Student: The target is TPD1 protein homolog 1-like, and the feature that stands out on the face we're aiming at is an aspartate pinned between two glycines. The binder is a nanobody.
Target: MNRIGGECSKDDVAIYQGPTEPLPDGVPTYTVQILNVCASDCSISDIHVSCGWFSSARLVNPSVFRRIYYDDCLVNDGNALGPGDGISFQYANSFPYPLSVSAVSC
Starting binder: QVQLVESGGGLVQPGGSLRLSCVASGFLNDSAILNWFRQAPGKEREFVAGVSLLLPITYYADSVKGRFTVSRDDAKNTVYLQMNSLKPEDTGVYYCKRSSLNGPDSLWGQGTQVTVSS

Structure prediction before any mutation:
Amino acid sequence: MNRIGGECSKDDVAIYQGPTEPLPDGVPTYTVQILNVCASDCSISDIHVSCGWFSSARLVNPSVFRRIYYDDCLVNDGNALGPGDGISFQYANSFPYPLSVSAVSC
Amino acid sequence: QVQLVESGGGLVQPGGSLRLSCVASGFLNDSAILNWFRQAPGKEREFVAGVSLLLPITYYADSVKGRFTVSRDDAKNTVYLQMNSLKPEDTGVYYCKRSSLNGPDSLWGQGTQVTVSS
């Protein structure tokens, strides 16, 4: 963690993903949580996630998580997450997408 | 209405251990996050560790990784913070906070004092 001058960084946003109970037809599902784990009192907004061609057989609330371009997904409609706060969604796909934080604003 | 009550704080020497409890009145739903924060005098609150009730995951600030462990006992509506290898810089008031995933609601407990001193 490199916190010079009180700035946040993309390392202050954590993404956790785990498999959850498949749909009744057997399509796998995954639960994603994206959390602000900044140790200081930092609010983090405009969180973007590298997500490839993210799509889901189960509707994901677009205000929570949506793909805006290839490999660019927007978290929380760009709204800030305070320290320790987060969002969650579930998606359905044959494989879990690799998700990583690509950009944030402090 | 949910209330959070922290307990288990006290005075401990460096290298010692404490276990904090956060008891929730009323059941926490599976969209809840319970986080521990701490605040030293004259400083802002800082995130320490937490647990999501939706996934069986725990997460930690870098400064406490490997030393602190969060666990839960759903039968008692309680989340614990086990603090090992305590250092003077861990001194402060420890708060538990409940947040709702995907929502603006949050609720703070009253805090419990932890002092790490010779």
What does the nanobody do around that aspartate?

Tutor: That is the target's Asp85. The binder's CDR3 meets it with a salt bridge from Lys97 and an H-bond from Ser99. Next door, Asn35 (CDR1) H-bonds to the backbone of Gly84, Leu101 covers Gly86, Ile87 and Ser88, and Asn102 pairs backbone to backbone with Gly86 while its side chain reaches Ser88's backbone. In CDR2, Ser52 H-bonds to Gln33, Leu54 and Leu55 cover Thr31 and Gln33, Ile57 rests on Tyr16, and Tyr59 on Leu35 and Val37. Numbers simply count along each chain. All of this is computed, not measured: binding is judged from modelled complexes and how good their interfaces look, so whether any design really binds is unknown.

Student: Round one pairs Ser52 to Leu with Asn102 to His. Is that an upgrade over the template for binding?

Tutor: No, it's a predicted downgrade, so the template stays. Leu52 swaps the H-bond to Gln33 for plain contact. His102 loses the backbone pairing with Gly86 and the bond to Ser88, keeping only a faint touch on Val64. Losing those polar links probably hurts, though the two substitutions can't be separated.

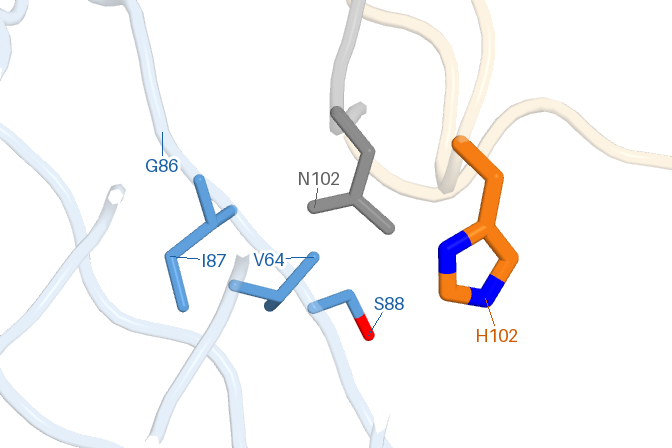
Asn102 to His, with target residues Val64, Gly86, Ile87 and Ser88; old side chain gray, new one orange, target blue. Only one of the repeated predictions is pictured each time, with dashes for its possible hydrogen bonds; a bond that most other predictions lack is treated as absent in the text.

Student: Next, Ser52 to Pro with Leu101 to Phe. Does this variant bind more tightly or more loosely than the template?

Tutor: More loosely, by prediction, and the template is kept. Pro52 touches Gln33 but can't replace the serine's H-bond. Phe101 keeps all of Leu101's contacts and adds Gln33 and Leu35. More contact evidently isn't enough here; the lost H-bond may matter, but the pair is tested only together.

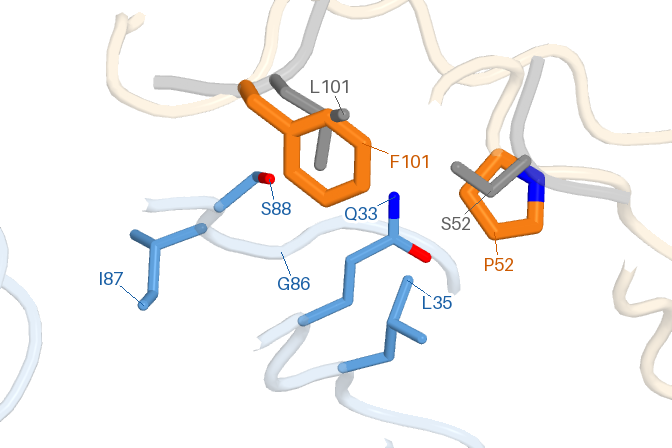
Leu101 to Phe and Ser52 to Pro, near Gln33, Leu35, Gly86, Ile87 and Ser88.

Student: Would Ser31 to Asn in CDR1, plus Ile57 to Val in CDR2, improve the design?

Tutor: Yes, a predicted improvement, and both substitutions join the template. Val57 still rests on Tyr16, as the slightly larger Ile57 did. Residue 31 touches nothing on the target before or after, and Asn102 loses its contact with Val64. The contacts don't explain the gain.

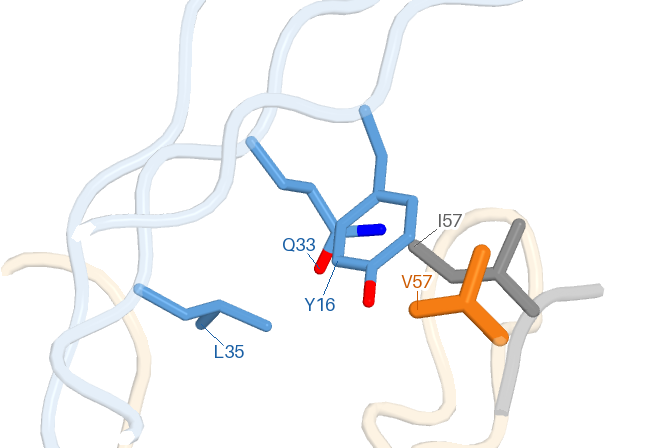
Ile57 to Val, with Tyr16, Gln33 and Leu35 of the target.

Student: Consider four together: Ile33 to Leu, Ser99 to Val, Ser100 to Arg and Leu101 to Ala. Do they raise, lower or preserve binding?

Tutor: They are predicted to lower it, so none is carried forward. Val99 can't make the serine's H-bond to Asp85, and Ala101 shrinks Leu101's broad contact to a light touch on Ser88. Arg100 also only grazes Ser88, while Leu33 moves from Asp85 to Gln33 and Leu35. The whole pose shifts, so no single culprit emerges, but the CDR3 losses are a likely part of it.

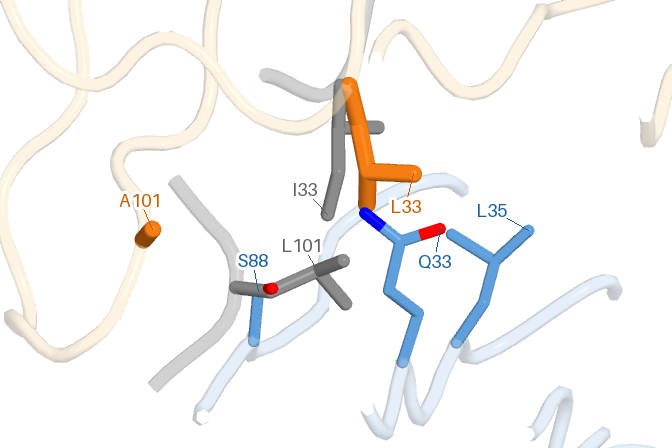
Ile33 to Leu and Leu101 to Ala, the old binder laid onto the new pose, with Gln33, Leu35 and Ser88.

Student: I was wondering whether Ala32 to Thr with Ser100 to Leu makes this a weaker binder.

Tutor: Not weaker; stronger, according to the prediction, and both are carried forward. Yet Thr32 in CDR1 touches no target residue, just like the alanine, and Leu100 in CDR3 only grazes Gly86, as Ser100 did. Nothing at the interface accounts for the gain.

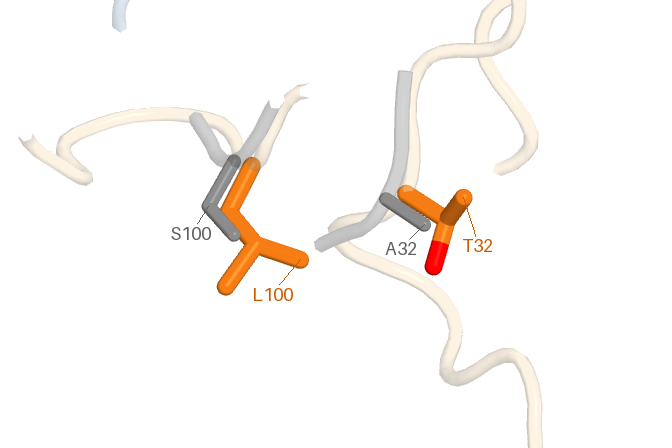
Ser100 to Leu and Ala32 to Thr, with no target residue close enough to be drawn.

Student: Now Leu28 to Ile, Thr32 to Ser, Ile33 to Phe and Leu54 to Glu. Harmful or helpful to the complex?

Tutor: Harmful, and by a wide margin in the prediction; the template stands. Residues 28 and 32 touch nothing either way. Phe33 gains firm contact with Gln33, Leu35 and Gly86, but Leu101 loses Gly86 and Ile87. Glu54 gives up Gln33 for an H-bond to Gln90. A charge replacing a greasy side chain is a plausible part of the trouble, as is the bulk at 33.

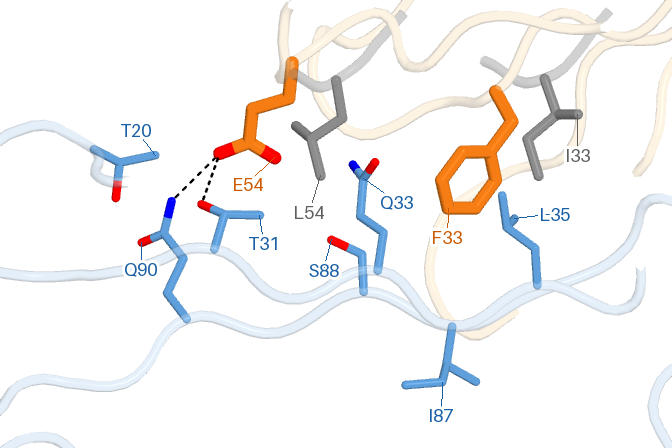
Leu54 to Glu and Ile33 to Phe, near Thr20, Thr31, Gln33, Leu35, Ile87, Ser88 and Gln90.

Student: Is Ser52 to Gly, Val57 to Thr, Ser99 to Gly and Asn102 to Phe an upgrade?

Tutor: No, a severe predicted downgrade, and nothing is kept. The model can't settle on a trustworthy arrangement, so there are no new contacts to read. At stake were the H-bonds from Ser52 to Gln33, Ser99 to Asp85 and Asn102 to Ser88; neither glycine nor phenylalanine has a side chain able to replace them. Which loss matters most is unknown.

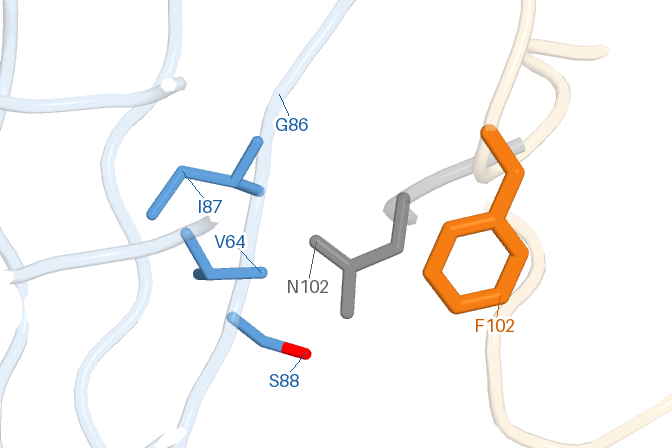
Asn102 to Phe, laid onto the earlier design's pose, with Val64, Gly86, Ile87 and Ser88.

Student: Asn35 to Asp, Ser52 to Ala, Leu55 to Phe and Tyr59 to Asn: tighter or looser than the template?

Tutor: Much looser, the model predicts, and the template remains. The binder shifts. Asp35 trades Gly84's backbone for Tyr16, Phe55 leaves Leu55's wide footprint for a faint touch on Pro19 and Thr20, and Asn59 gives up Leu35 and Val37. One possible factor is a new negative charge brought in near Asp85, but four substitutions are mixed here.

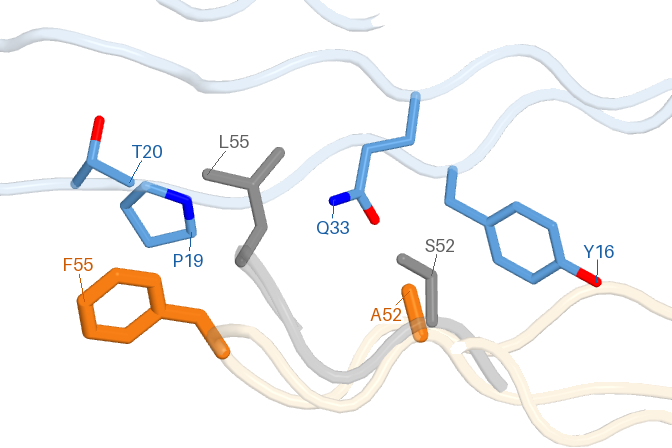
Leu55 to Phe and Ser52 to Ala, the old binder laid onto the new pose, with Tyr16, Pro19, Thr20 and Gln33.

Student: Would Ser52 to Ala with Val57 to Ile be an improvement?

Tutor: No, a lateral change by prediction, so the template keeps Ser52 and Val57. Ala52 loses the H-bond to Gln33, but Leu55's backbone now makes one to the same residue, which may compensate. Ile57 stays on Tyr16.

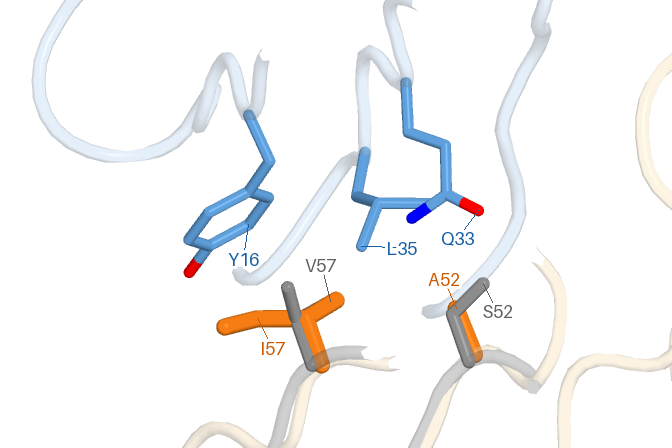
Val57 to Ile and Ser52 to Ala, near Tyr16, Gln33 and Leu35.

Student: Consider Leu54 to Asn with Leu100 to Tyr. Raise, lower or preserve?

Tutor: Predicted to lower binding; neither is adopted. Asn54 H-bonds to Gln33 and Ser88 but lets go of Thr31, and Asn102 loses its bond to Ser88's side chain. Tyr100 grazes Gly86 just as Leu100 did. The new polar links probably don't repay the lost greasy contact.

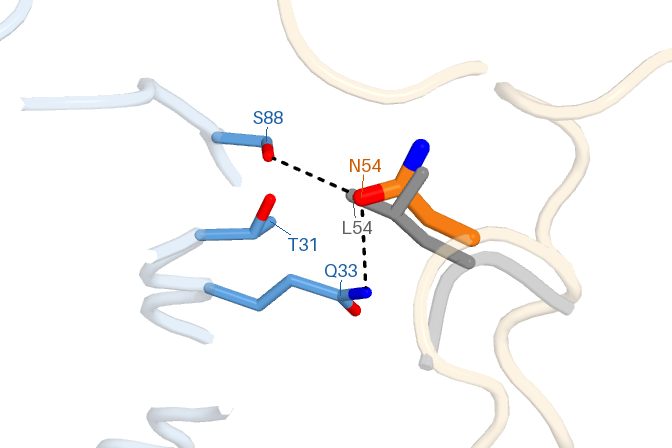
Leu54 to Asn, with Thr31, Gln33 and Ser88.

Student: Does Asn35 to Leu plus Leu54 to Lys make a weaker binder?

Tutor: Yes, a weaker one, as modelled, and the template is unchanged. Leu35 still touches Gly84 but can't H-bond to its backbone. Lys54 has no lasting contact at all, where Leu54 covered Thr31 and Gln33. Both losses could contribute; framework Phe47 also loses its backbone pairing with Ala39.

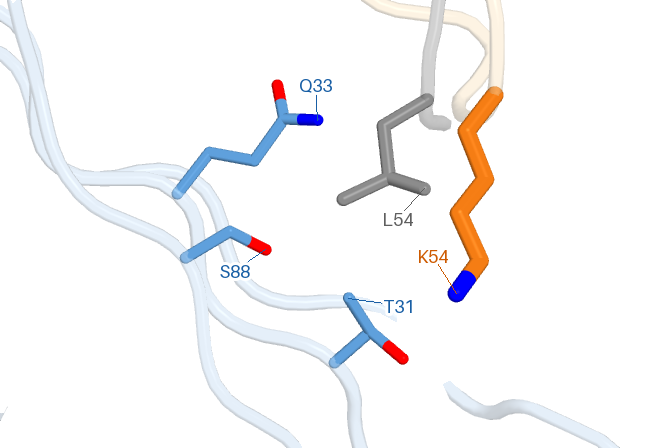
Leu54 to Lys, with Thr31, Gln33 and Ser88.

Student: Ile33 to Ser and Leu101 to Asn: harmful or helpful?

Tutor: Harmful, with a large predicted loss, so both are dropped. Asn101 gains H-bonds to Ser88 but abandons Gly86 and Ile87. Ser33 touches the target only lightly, much as Ile33 did. Two greasy side chains become polar at once, which probably weakens the central contact.

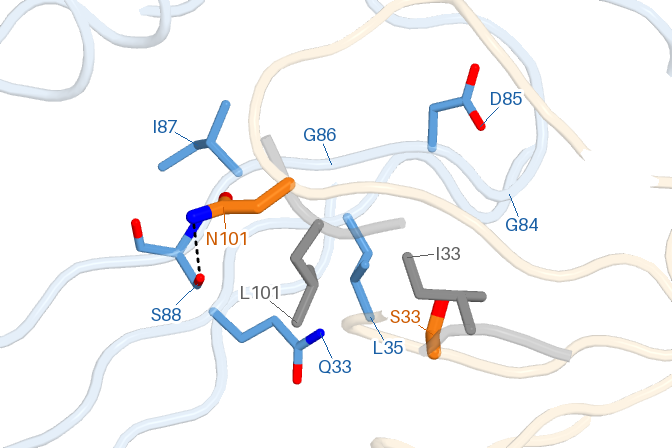
Leu101 to Asn and Ile33 to Ser, near Gln33, Leu35, Gly84, Asp85, Gly86, Ile87 and Ser88.

Student: Ile33 to Leu, Ser52 to Ala, Leu53 to Phe and Pro56 to Asp. An upgrade?

Tutor: Yes, a predicted upgrade, and all four enter the template. Leu33 sits more firmly on Leu35 and Asp85 than Ile33 did. Ala52 again gives up the H-bond to Gln33 while Leu55's backbone supplies one, and Leu101 reaches Gln33 too. Residues 53 and 56, both in CDR2, touch nothing. The firmer fit at 33 may help, but the set isn't separated.

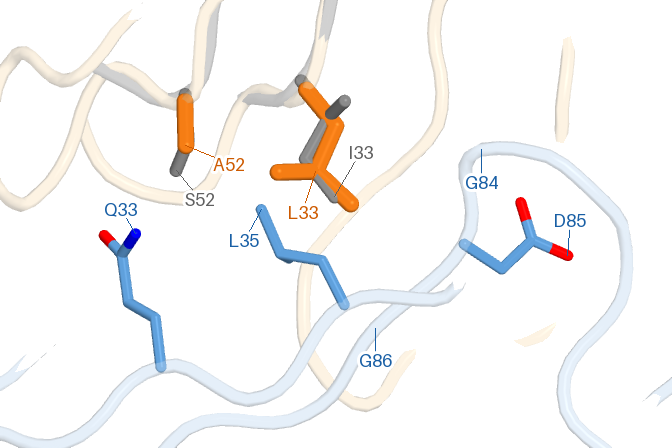
Ile33 to Leu and Ser52 to Ala, with Gln33, Leu35, Gly84, Asp85 and Gly86.

Student: Then Leu33 to Phe with Phe53 to Trp. Tighter or looser?

Tutor: Far looser, by prediction; the template holds. Phe33 reaches Gly86 and Ile87 but leaves Asp85, the pose shifts, and Leu54 and Leu55's backbone both lose Gln33. Residue 53 makes no contact either way, so the bulkier ring at 33 is the likelier cause, though not proven.

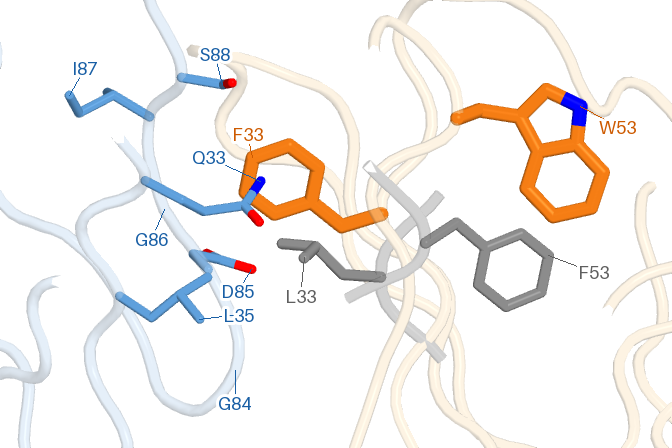
Leu33 to Phe and Phe53 to Trp, near Gln33, Leu35, Gly84, Asp85, Gly86, Ile87 and Ser88.

Student: Would Asp30 to Arg and Leu34 to Ile, both in CDR1, improve it?

Tutor: No, a sideways move in the prediction, so neither is adopted. Neither position touches the target before or after, which fits the flat result, even with a charge reversed at 30.

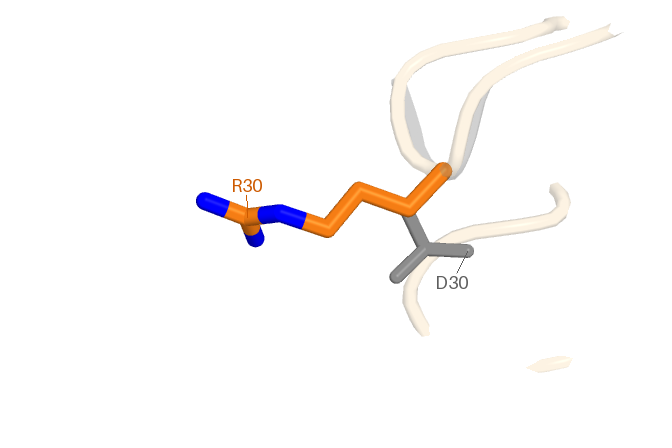
Asp30 to Arg, with no target residue close enough to be drawn.

Student: Consider Leu33 to Phe again, now with Val57 to Ile. What happens to binding?

Tutor: It is predicted to drop sharply, and the template stays. Phe33 holds Leu35 and Asp85 and adds Gly86, yet Leu54 loses Gln33, Leu55 loses Tyr16 and Phe47 loses Val37. Ile57 still rests on Tyr16. The larger ring probably disturbs its neighbors.

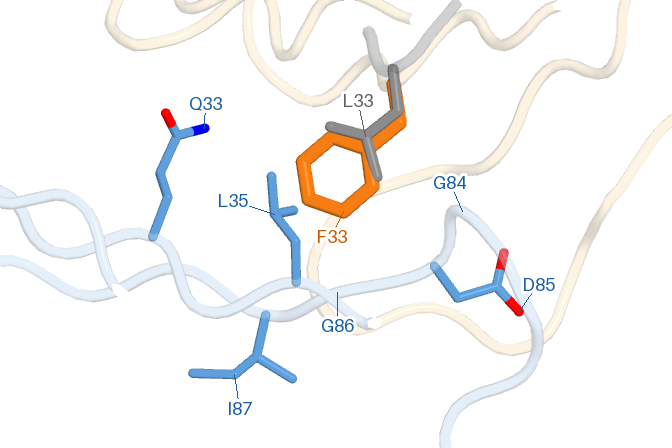
Leu33 to Phe, with Gln33, Leu35, Gly84, Asp85, Gly86 and Ile87.

Student: Does Leu54 to Thr with Leu101 to Trp weaken the binder?

Tutor: Yes, it's predicted to be weaker, and neither is kept. Thr54 makes an H-bond to Gln33 but loses Leu54's greasy contact there and on Thr31. Trp101 keeps every Leu101 contact and adds Leu35, while Leu55's backbone bond to Gln33 disappears. Again, extra aromatic contact doesn't rescue the pair.

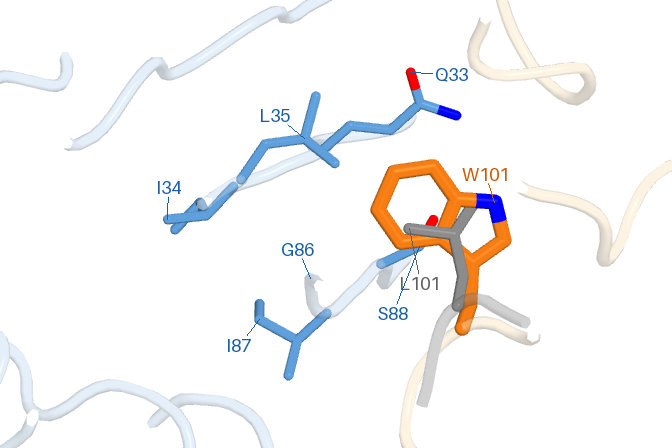
Leu101 to Trp, near Gln33, Ile34, Leu35, Gly86, Ile87 and Ser88.

Student: Leu33 to Phe, Leu54 to His, Tyr59 to Trp and Asn102 to Val: harmful or helpful?

Tutor: Harmful, with a large predicted loss; the template is untouched. Val102 has no polar side chain for Ser88, and the backbone pairing with Gly86 goes too. His54 moves from Gln33 to Thr20, while Trp59 keeps Leu35 and Val37. The pose shifts, and the lost Asn102 bonds are probably only part of the damage.

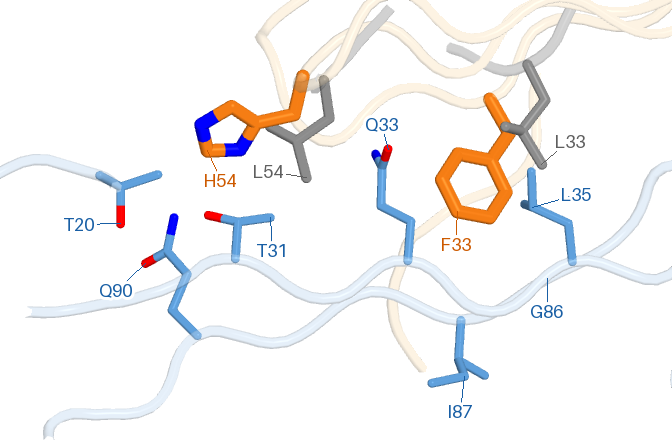
Leu33 to Phe and Leu54 to His, with Thr20, Thr31, Gln33, Leu35, Gly86, Ile87 and Gln90.

Student: And Leu54 to Phe with Leu55 to Ile. An upgrade?

Tutor: No, a steep predicted downgrade, and the template stands. Phe54 keeps Thr31 but loses Gln33. Ile55 keeps Tyr16 and Gln33 but drops Gln17, Thr31 and the backbone H-bond. Even greasy replacements fail here, so side-chain shape probably matters as well as polarity.

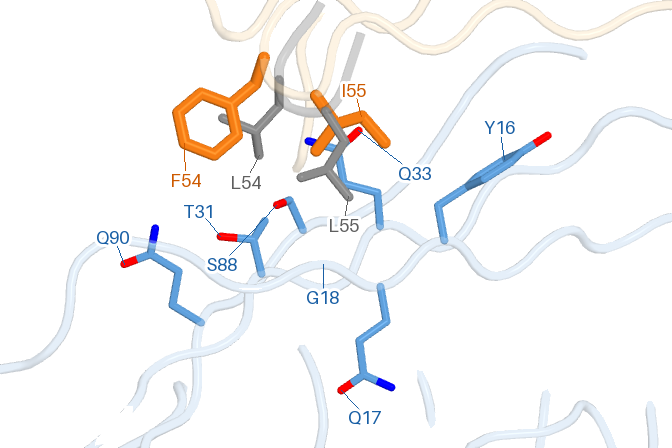
Leu55 to Ile and Leu54 to Phe, near Tyr16, Gln17, Gly18, Thr31, Gln33, Ser88 and Gln90.

Student: So which design comes out best overall?

Tutor: The template from the round that brought in Leu33, Ala52, Phe53 and Asp56. It also carries Asn31, Thr32, Val57 and Leu100, and is predicted to be far better than the start.
Final binder: QVQLVESGGGLVQPGGSLRLSCVASGFLNDNTLLNWFRQAPGKEREFVAGVAFLLDVTYYADSVKGRFTVSRDDAKNTVYLQMNSLKPEDTGVYYCKRSLLNGPDSLWGQGTQVTVSS

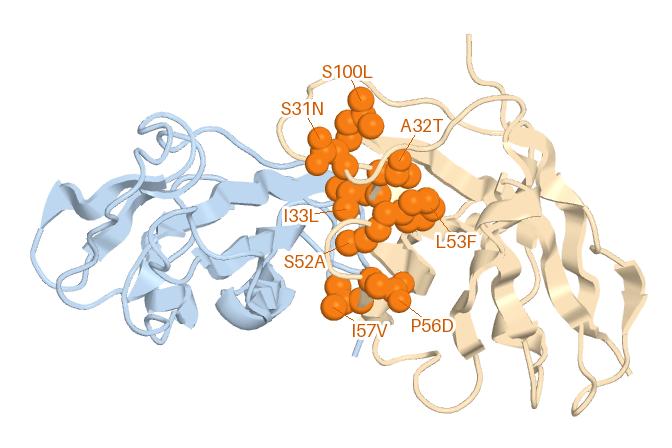
The whole final complex, target pale blue and binder pale orange, with side chains that differ from the start as orange spheres.

Student: What does this target want from a binder, then?

Tutor: The predictions favor polar anchors around Asp85: Lys97 and Ser99 for the aspartate itself, Asn35 for Gly84's backbone, and Asn102 for Gly86 and Ser88. Every replacement tried at 35, 99 or 102 came out worse, though always alongside other substitutions.

Between those anchors they favor medium-sized greasy side chains. Leu54 and Leu55 suit Thr31 and Gln33, and Leu101 suits Gly86, Ile87 and Ser88; polar, charged, smaller and aromatic stand-ins all failed somewhere in this group, again in combinations. At 33, leucine belongs to the best design, while phenylalanine fell far behind every time, so avoid bulk there. Valine or isoleucine serves at 57 against Tyr16, and Tyr59 is best left on Leu35 and Val37.

Position 52 is more forgiving: alanine can replace serine when Leu55's backbone takes over the H-bond to Gln33. Some gains came with residues that touch nothing, such as 31 and 32, and the contacts can't say why. Above all, don't count contacts: larger rings at 33 and 101 often added them, and the predictions still got worse.